Tuning an antibody against an ArnR1-like winged helix-turn-helix protein

The target is an ArnR1-like winged helix-turn-helix domain-containing protein from Candidatus Nitrosocosmicus oleophilus: MLLSLKEDLIVKILEISKEGIAKSKIFESLTYLSKSQINRTLAYIVDNRMLQFTEINLQYVTTDKGLSYLEDRYNQKL

The starting antibody Fv, with heavy (HC) and light (LC) chains each numbered sequentially: VH: QVQLQQSGTELVMPGASVKMSCKASGYTFTSYSMHWVKQRPGQGLEWIGSIIPYNGKTSHNEKFKGKATLTVDESSSTAYMQLSSLTSEDSAVYFCSREYRGLDYFDYWGQGTSVTVSS VL: DIVLTQSPAILSVSPGERVSFSCRASQNIGDYLHWYQQRTNESPRLIIKYADMLQSGIPSRFSGSGSGTDFTLSINSVESEDIADYYCQQTESLPYTFGGGTKLELK

Predicted starting complex, target first:
């Protein structure tokens, strides 16, 4: 499944988005990845309600569901 | 139940202006950018521009700067587009569409407003 | 502006056949490519986002592939409700642009 290849990227995006982050800063934090890989992962995370976007400051913020995902990943030691 | 309800058909004279509306319901209006798209008969789709409802900031396709003016009324959850100095080239169906959460694709579209500029 | 060239202009197929739609970009757009379906007298409807991600509520017979400049939309078993025009859209750079469309019709 494509999901297992992306789990580290999902975790990283959720981690850096805890306090709010602009899309441009996400790209800058992950320069070793293509913008398309990042955007595909953002679409997945937002669709699954782990990340929210606000027009007020144009930032992504990790939701409570996203924080729970992080906790589960840490507890499972993947 | 996301819905974008657009205003009705416009028959207008050359040189005039027309202002059409796109009323949003079923979601938080200020959380999604609104886009406008032109479709001429027998032709494809052309992106006009966008507006951020929260602060009213716009972006335009250069072809439509001076032609299209984009505004919103946050209190009524309605986006507007005004077309000025109409010519036959402006006869088309105009759609509003919602950008999904800053991810640049359009997940819901209005039903379209038909504009006919008489000769 | 980035030009998207869709081919063929018209696809004529029988129900149950597999069909593929082509979209070619004039420059590398990564996977910033989305597909829309437009039935006669209707507004466009999002089918595929970011080249290969199926939109919620769209039947699994639809799929997308490609990156860079060459993109494909596929329907693995065409149904009568799939009769429509199909458009690709790039959002890599402003202005956003659409392809000229491909019309799907039944034989």
């Amino acid at each position: 499944m494509l999901l297992s290849l992306k789990e580290d990227l999902i975790v990283k995006i959720l981690e850096i988005s805890k306090e709010g982050i602009a899309k441009s800063k996400i790209f800058e934090s992950l320069t070793y990845l293509s913008k398309s890989q990042i955007n595909r992962t953002l679409a997945y995370i937002v669709d699954n309600r782990m990340l929210q976007f606000t027009e007020i400051n144009l930032q992504y913020v990790t939701t409570d569901k996203g924080l729970s995902y992080l906790e589960d990943r840490y507890n499972q030691k993947l | 139940q996301v819905q974008l309800q657009q205003s009705g058909t416009e028959l207008v004279m050359p040189g005039a202006s027309v202002k059409m509306s796109c009323k949003a319901s079923g979601y938080t209006f200020t959380s999604y950018s609104m886009h406008w798209v032109k479709q001429r008969p027998g032709q494809g789709l052309e992106w006009i521009g966008s507006i951020i409802p929260y602060n009213g900031k716009t972006s335009h396709n250069e072809k439509f700067k001076g032609k299209a003016t984009l505004t919103v009324d946050e209190s009524s959850s309605t986006a507007y587009m005004q077309l000025s100095s109409l010519t036959s080239e402006d006869s088309a169906v105009y759609f509003c569409s919602r950008e999904y959460r800053g991810l640049d694709y359009f997940d819901y579209w209005g039903q379209g407003t038909s504009v006919t500029v008489s000769s | 502006d980035i030009v998207l060239t869709q081919s063929p202009a018209i696809l004529s197929v029988s129900p149950g056949e597999r069909v593929s739609f082509s979209c070619r970009a004039s420059q590398n757009i990564g996977d910033y490519l989305h597909w829309y379906q437009q039935r006669t007298n209707e507004s466009p409807r999002l089918i595929i986002k970011y080249a290969d991600m199926l939109q919620s509520g769209i039947p699994s017979r639809f799929s997308g592939s490609g990156s860079g400049t060459d993109f494909t939309l596929s329907i693995n078993s065409v149904e009568s409700e799939d009769i429509a025009d199909y458009y690709c859209q790039q959002t890599e750079s402003l202005p956003y642009t659409f392809g000229g469309g491909t019309k799907l019709e039944l034989k």

Every structure and outcome here comes from comparing computer predictions, not from measurement.

Problem: What comes of changing HC S to D at position 31, Y to S at position 100 and G to S at position 102, plus LC D to N at position 31?

Solution: The variant underperforms in silico, so the starting design remains the baseline. Neither is placed reliably on the target, leaving no contacts to explain the difference.

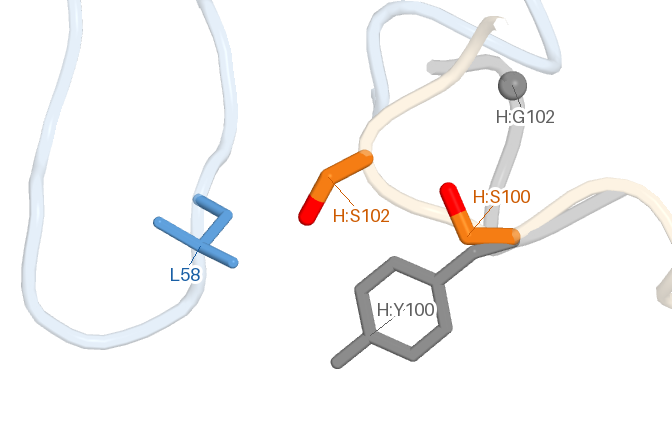
HC G to S at position 102 and Y to S at position 100 near target L58, with the old binder laid onto the new pose (old side chains gray, new orange, target blue). Each close-up shows one of several predicted models, with close polar atoms joined by dashes; some don't hold up in repeat predictions, and the text doesn't count them.

Problem: How does HC R to E at position 101, in CDR-H3, fare?

Solution: It is predicted to improve binding and becomes the baseline. The antibody now has a well-defined pose, in which HC E101 rests against target V46 and F53, hydrogen bonds to the F53 backbone, and uses its own backbone to bond with target Y60. The site carries several positive residues, so a shorter, acidic side chain may suit it better than arginine.

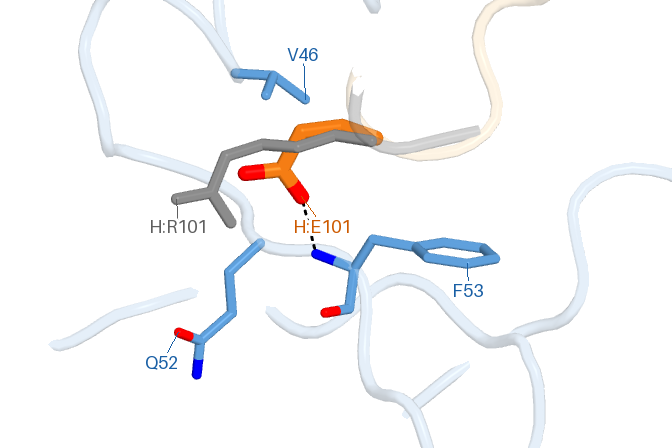
HC R to E at position 101, with target V46, Q52 and F53.

Problem: What about another charge reversal, LC D to K at position 31, in CDR-L1?

Solution: This design is predicted to bind far worse and is dropped. LC D31 touches and hydrogen bonds to target S36, whereas with lysine the whole pose becomes uncertain. Repulsion from nearby target R40 is a plausible cause.

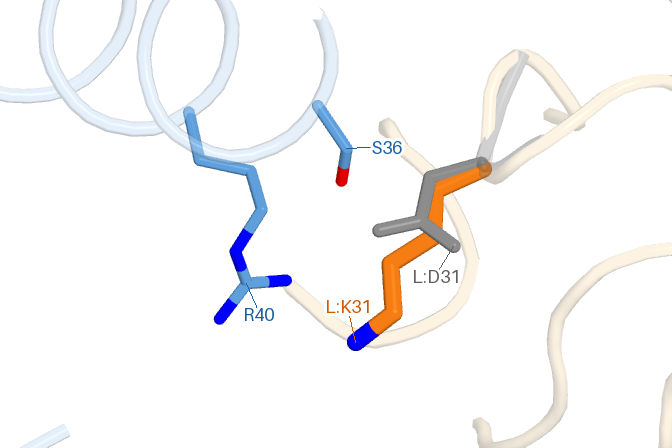
LC D to K at position 31, laid onto the earlier pose beside target S36 and R40.

Problem: Does HC Y to T at position 100, in CDR-H3, make a difference?

Solution: Predicted binding is about the same, and the baseline stays. HC Y100 leans on target V46 and hydrogen bonds to target D47, while threonine only grazes V46. HC E101 also loses its packing against target F53, but a new contact between HC Y105 and target A43 may compensate.

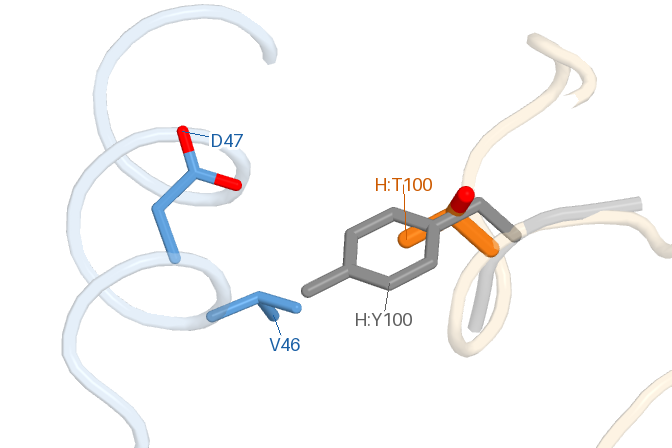
HC Y to T at position 100, with target V46 and D47.

Problem: What if a round combines HC E to L at position 99 and D to K at position 104 with LC D to N at position 31 and L to D at position 94?

Solution: The set underperforms badly in silico and is discarded. In the baseline, HC E99 and LC L94 make no consistent target contact, HC D104 brushes target K23, and LC D31 bonds to target S36. The variant has no dependable pose. Putting lysine near target K23 could be unfavorable, but no single change can be blamed.

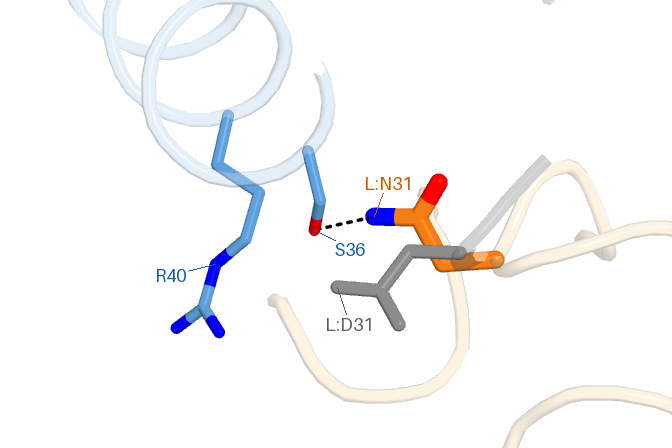
LC D to N at position 31, with target S36 and R40.

Problem: What does a larger ring do in CDR-L3, with LC Y to W at position 96?

Solution: It roughly ties the baseline in silico and is not kept. Neither ring engages the target steadily. A salt bridge appears between HC E101 and target R49, without evident benefit.

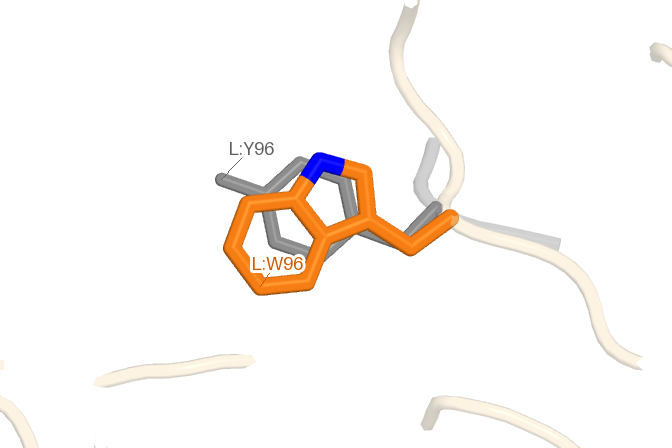
LC Y to W at position 96, with no target residue close enough to draw.

Problem: And HC T to S at position 28, in CDR-H1?

Solution: Modelled binding hardly moves, so threonine stays. The change removes just a methyl group, and neither residue holds a lasting target contact at this stage.

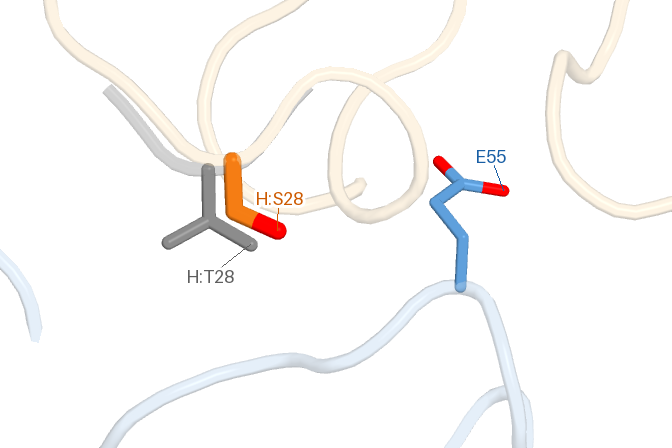
HC T to S at position 28, with target E55.

Problem: What follows from HC T to S at position 30, S to Y at position 31 and E to W at position 101, together with LC M to E at position 53?

Solution: The combination is predicted to impair binding severely, and the baseline stands. HC T30 and S31 only skim the target around E55, but HC E101 is well engaged, and LC M53 lies against target R40 and A43. Afterward, no reliable pose remains. Replacing the glutamate that first settled the pose is a likely contributor, though this round does not isolate it.

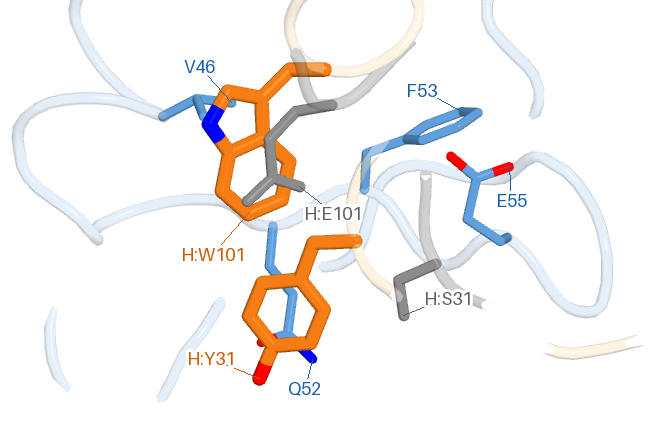
HC E to W at position 101 and S to Y at position 31, with target V46, Q52, F53 and E55.

Problem: How does the design respond to HC S to Y at position 31, G to A at position 102 and L to I at position 103, plus LC Y to L at position 32?

Solution: It is predicted to bind much worse, and the changes are set aside. In the baseline, the HC G102 backbone bonds to target K23 and Y60, HC L103 nestles against target L42, A43 and V46, and LC Y32 bonds to target N39. The variant cannot be placed with confidence. CDR-H3 may fit too closely for an extra methyl or different branching, though the lost LC hydroxyl or the added bulk at HC position 31 could also matter.

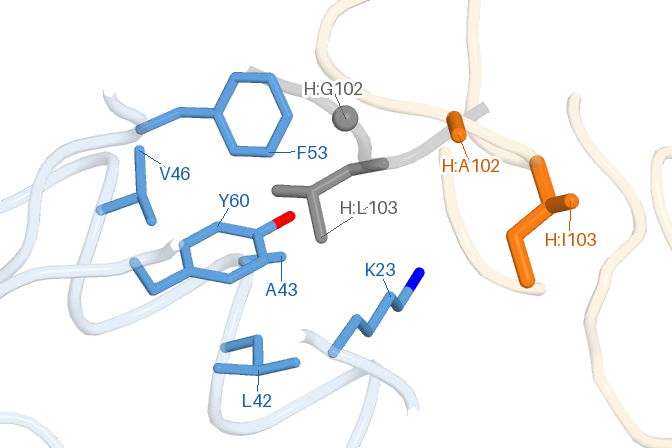
HC L to I at position 103 and G to A at position 102, laid onto the earlier pose with target K23, L42, A43, V46, F53 and Y60.

Problem: What results from HC Y to F at position 100 and D to E at position 104, with LC D to F at position 31 and M to I at position 53?

Solution: This design outperforms the baseline in silico, and all four changes carry forward. HC F100 gives up the hydrogen bond to target D47 but lies against both V46 and F53. HC E104 loses the faint touch on target K23. LC F31 bonds to target S36 through its backbone and extends its packing to Q37 and R40, while LC I53 meets target R40 and Y44.

Elsewhere, HC T28 gains hydrogen bonds to target E55, and HC E101 loses some of its contacts. Better nonpolar packing may explain the gain, but the credit belongs to the group.

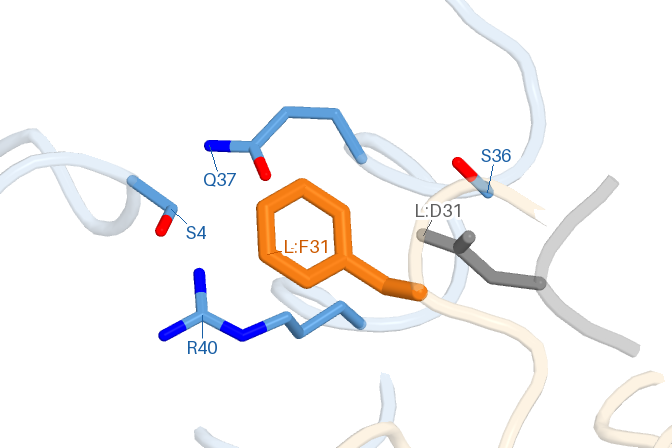
LC D to F at position 31, with target S4, S36, Q37 and R40.

Problem: What happens when CDR-L1 loses a side chain, through LC Y to G at position 32?

Solution: The change is predicted to improve binding and joins the baseline. Tyrosine touches target S36 and bonds to N39, whereas glycine scarcely reaches S36. However, HC E104 now forms a salt bridge with target K35, and LC Y50 takes over from LC F31 in packing against target S36. Removing the ring probably makes room for these neighbors.

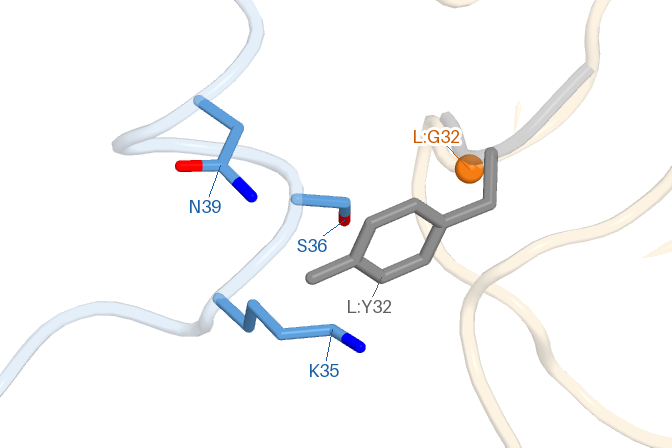
LC Y to G at position 32, with target K35, S36 and N39.

Problem: How does a framework change, LC K to F at position 49, turn out?

Solution: It underperforms in silico, so lysine stays. LC K49 forms a salt bridge with target D47. Phenylalanine sits against target A43 and D47 but cannot pair with the charge, which appears to be a poor trade.

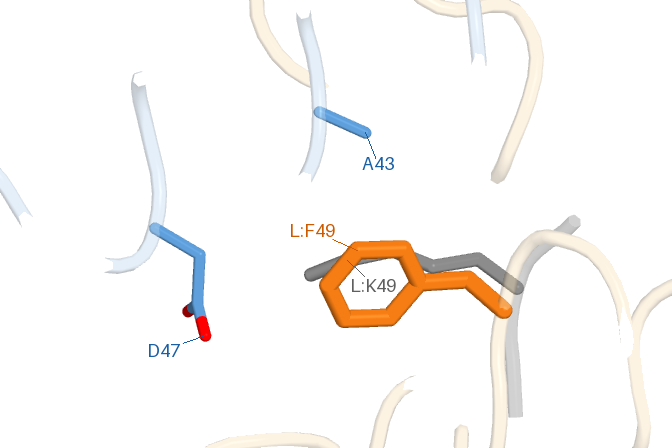
LC K to F at position 49, with target A43 and D47.

Problem: What is the effect of HC Y to H at position 32, in CDR-H1?

Solution: The two are predicted to bind about equally, and the baseline is unchanged. Histidine, another polar ring, reproduces tyrosine's packing against target F53 and E55 and its hydrogen bond to E55.

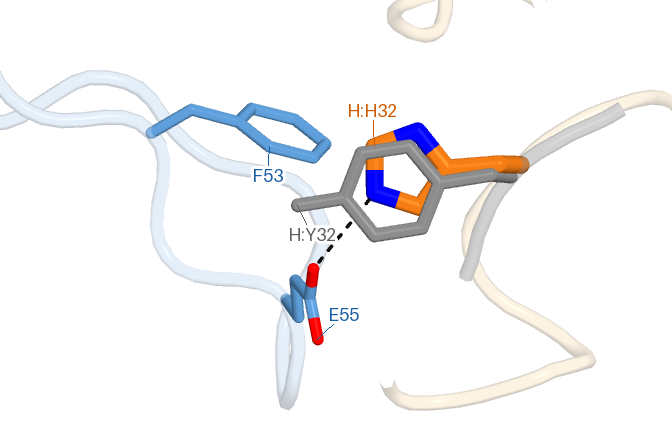
HC Y to H at position 32, with target F53 and E55.

Problem: What happens when CDR-L1 gains a side chain, through LC G to Q at position 30?

Solution: The variant comes out about level in silico and is not adopted. Glycine lightly touches target S36, while glutamine reaches S34. LC Y50 and E92 gain hydrogen bonds, but LC D52 and I53 lose packing against target L2 and A43, so the effects may cancel.

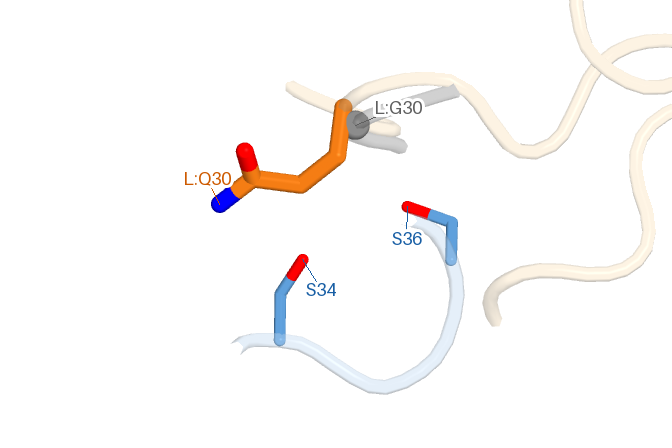
LC G to Q at position 30, with target S34 and S36.

Problem: Back in CDR-H1, what about HC Y to N at position 32?

Solution: Predicted binding is essentially unchanged, and tyrosine is retained. Asparagine lets go of target F53 and E55, and HC T28 and S31 each lose a bond to E55. New bonds from LC Y50 to target R40 and LC E92 to target S36 may compensate, or this patch may contribute little.

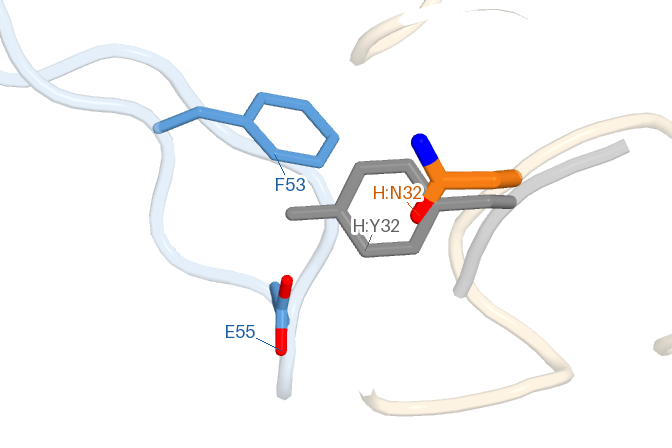
HC Y to N at position 32, with target F53 and E55.

Problem: How does a small polar residue fare in the framework, with LC K to T at position 49?

Solution: It is predicted to impair binding sharply and is rejected. The salt bridge to target D47 disappears, and CDR-H1 also loses contacts with target F53 and E55. Unlike phenylalanine, threonine offers no stable contact in return, which may explain the larger drop.

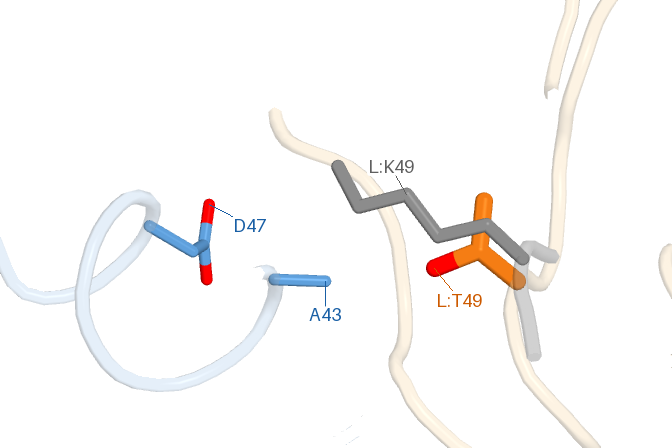
LC K to T at position 49, with target A43 and D47.

The best design overall comes from round 11 and is predicted to bind far better than the start. It carries HC F100, E101 and E104 and LC F31, G32 and I53: VH: QVQLQQSGTELVMPGASVKMSCKASGYTFTSYSMHWVKQRPGQGLEWIGSIIPYNGKTSHNEKFKGKATLTVDESSSTAYMQLSSLTSEDSAVYFCSREFEGLEYFDYWGQGTSVTVSS VL: DIVLTQSPAILSVSPGERVSFSCRASQNIGFGLHWYQQRTNESPRLIIKYADILQSGIPSRFSGSGSGTDFTLSINSVESEDIADYYCQQTESLPYTFGGGTKLELK

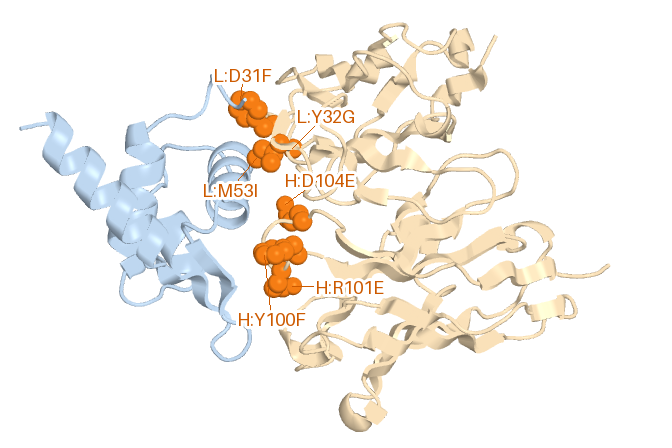
The final complex, with the target pale blue, the binder pale orange and the side chains that differ from the start as orange spheres.

Against this target, the predictions favor a CDR-H3 that mixes acidic and nonpolar residues. Glutamate at HC position 101 is supported by a change made alone. Around it, HC F100 covers target V46 and F53, the HC G102 backbone meets target K23, HC L103 fits against target L42 and A43, and HC E104 pairs with target K35. HC position 32 is more forgiving, accepting histidine or asparagine.

On the LC, they favor lysine at position 49 opposite target D47, glycine over tyrosine at position 32 and, on evidence from a group of changes, nonpolar side chains at positions 31 and 53 around target R40. They argue against lysine at LC position 31, against removing the charge at LC position 49 and, less certainly, against bulkier or differently branched residues at HC positions 101 to 103 or a positive charge at HC position 104.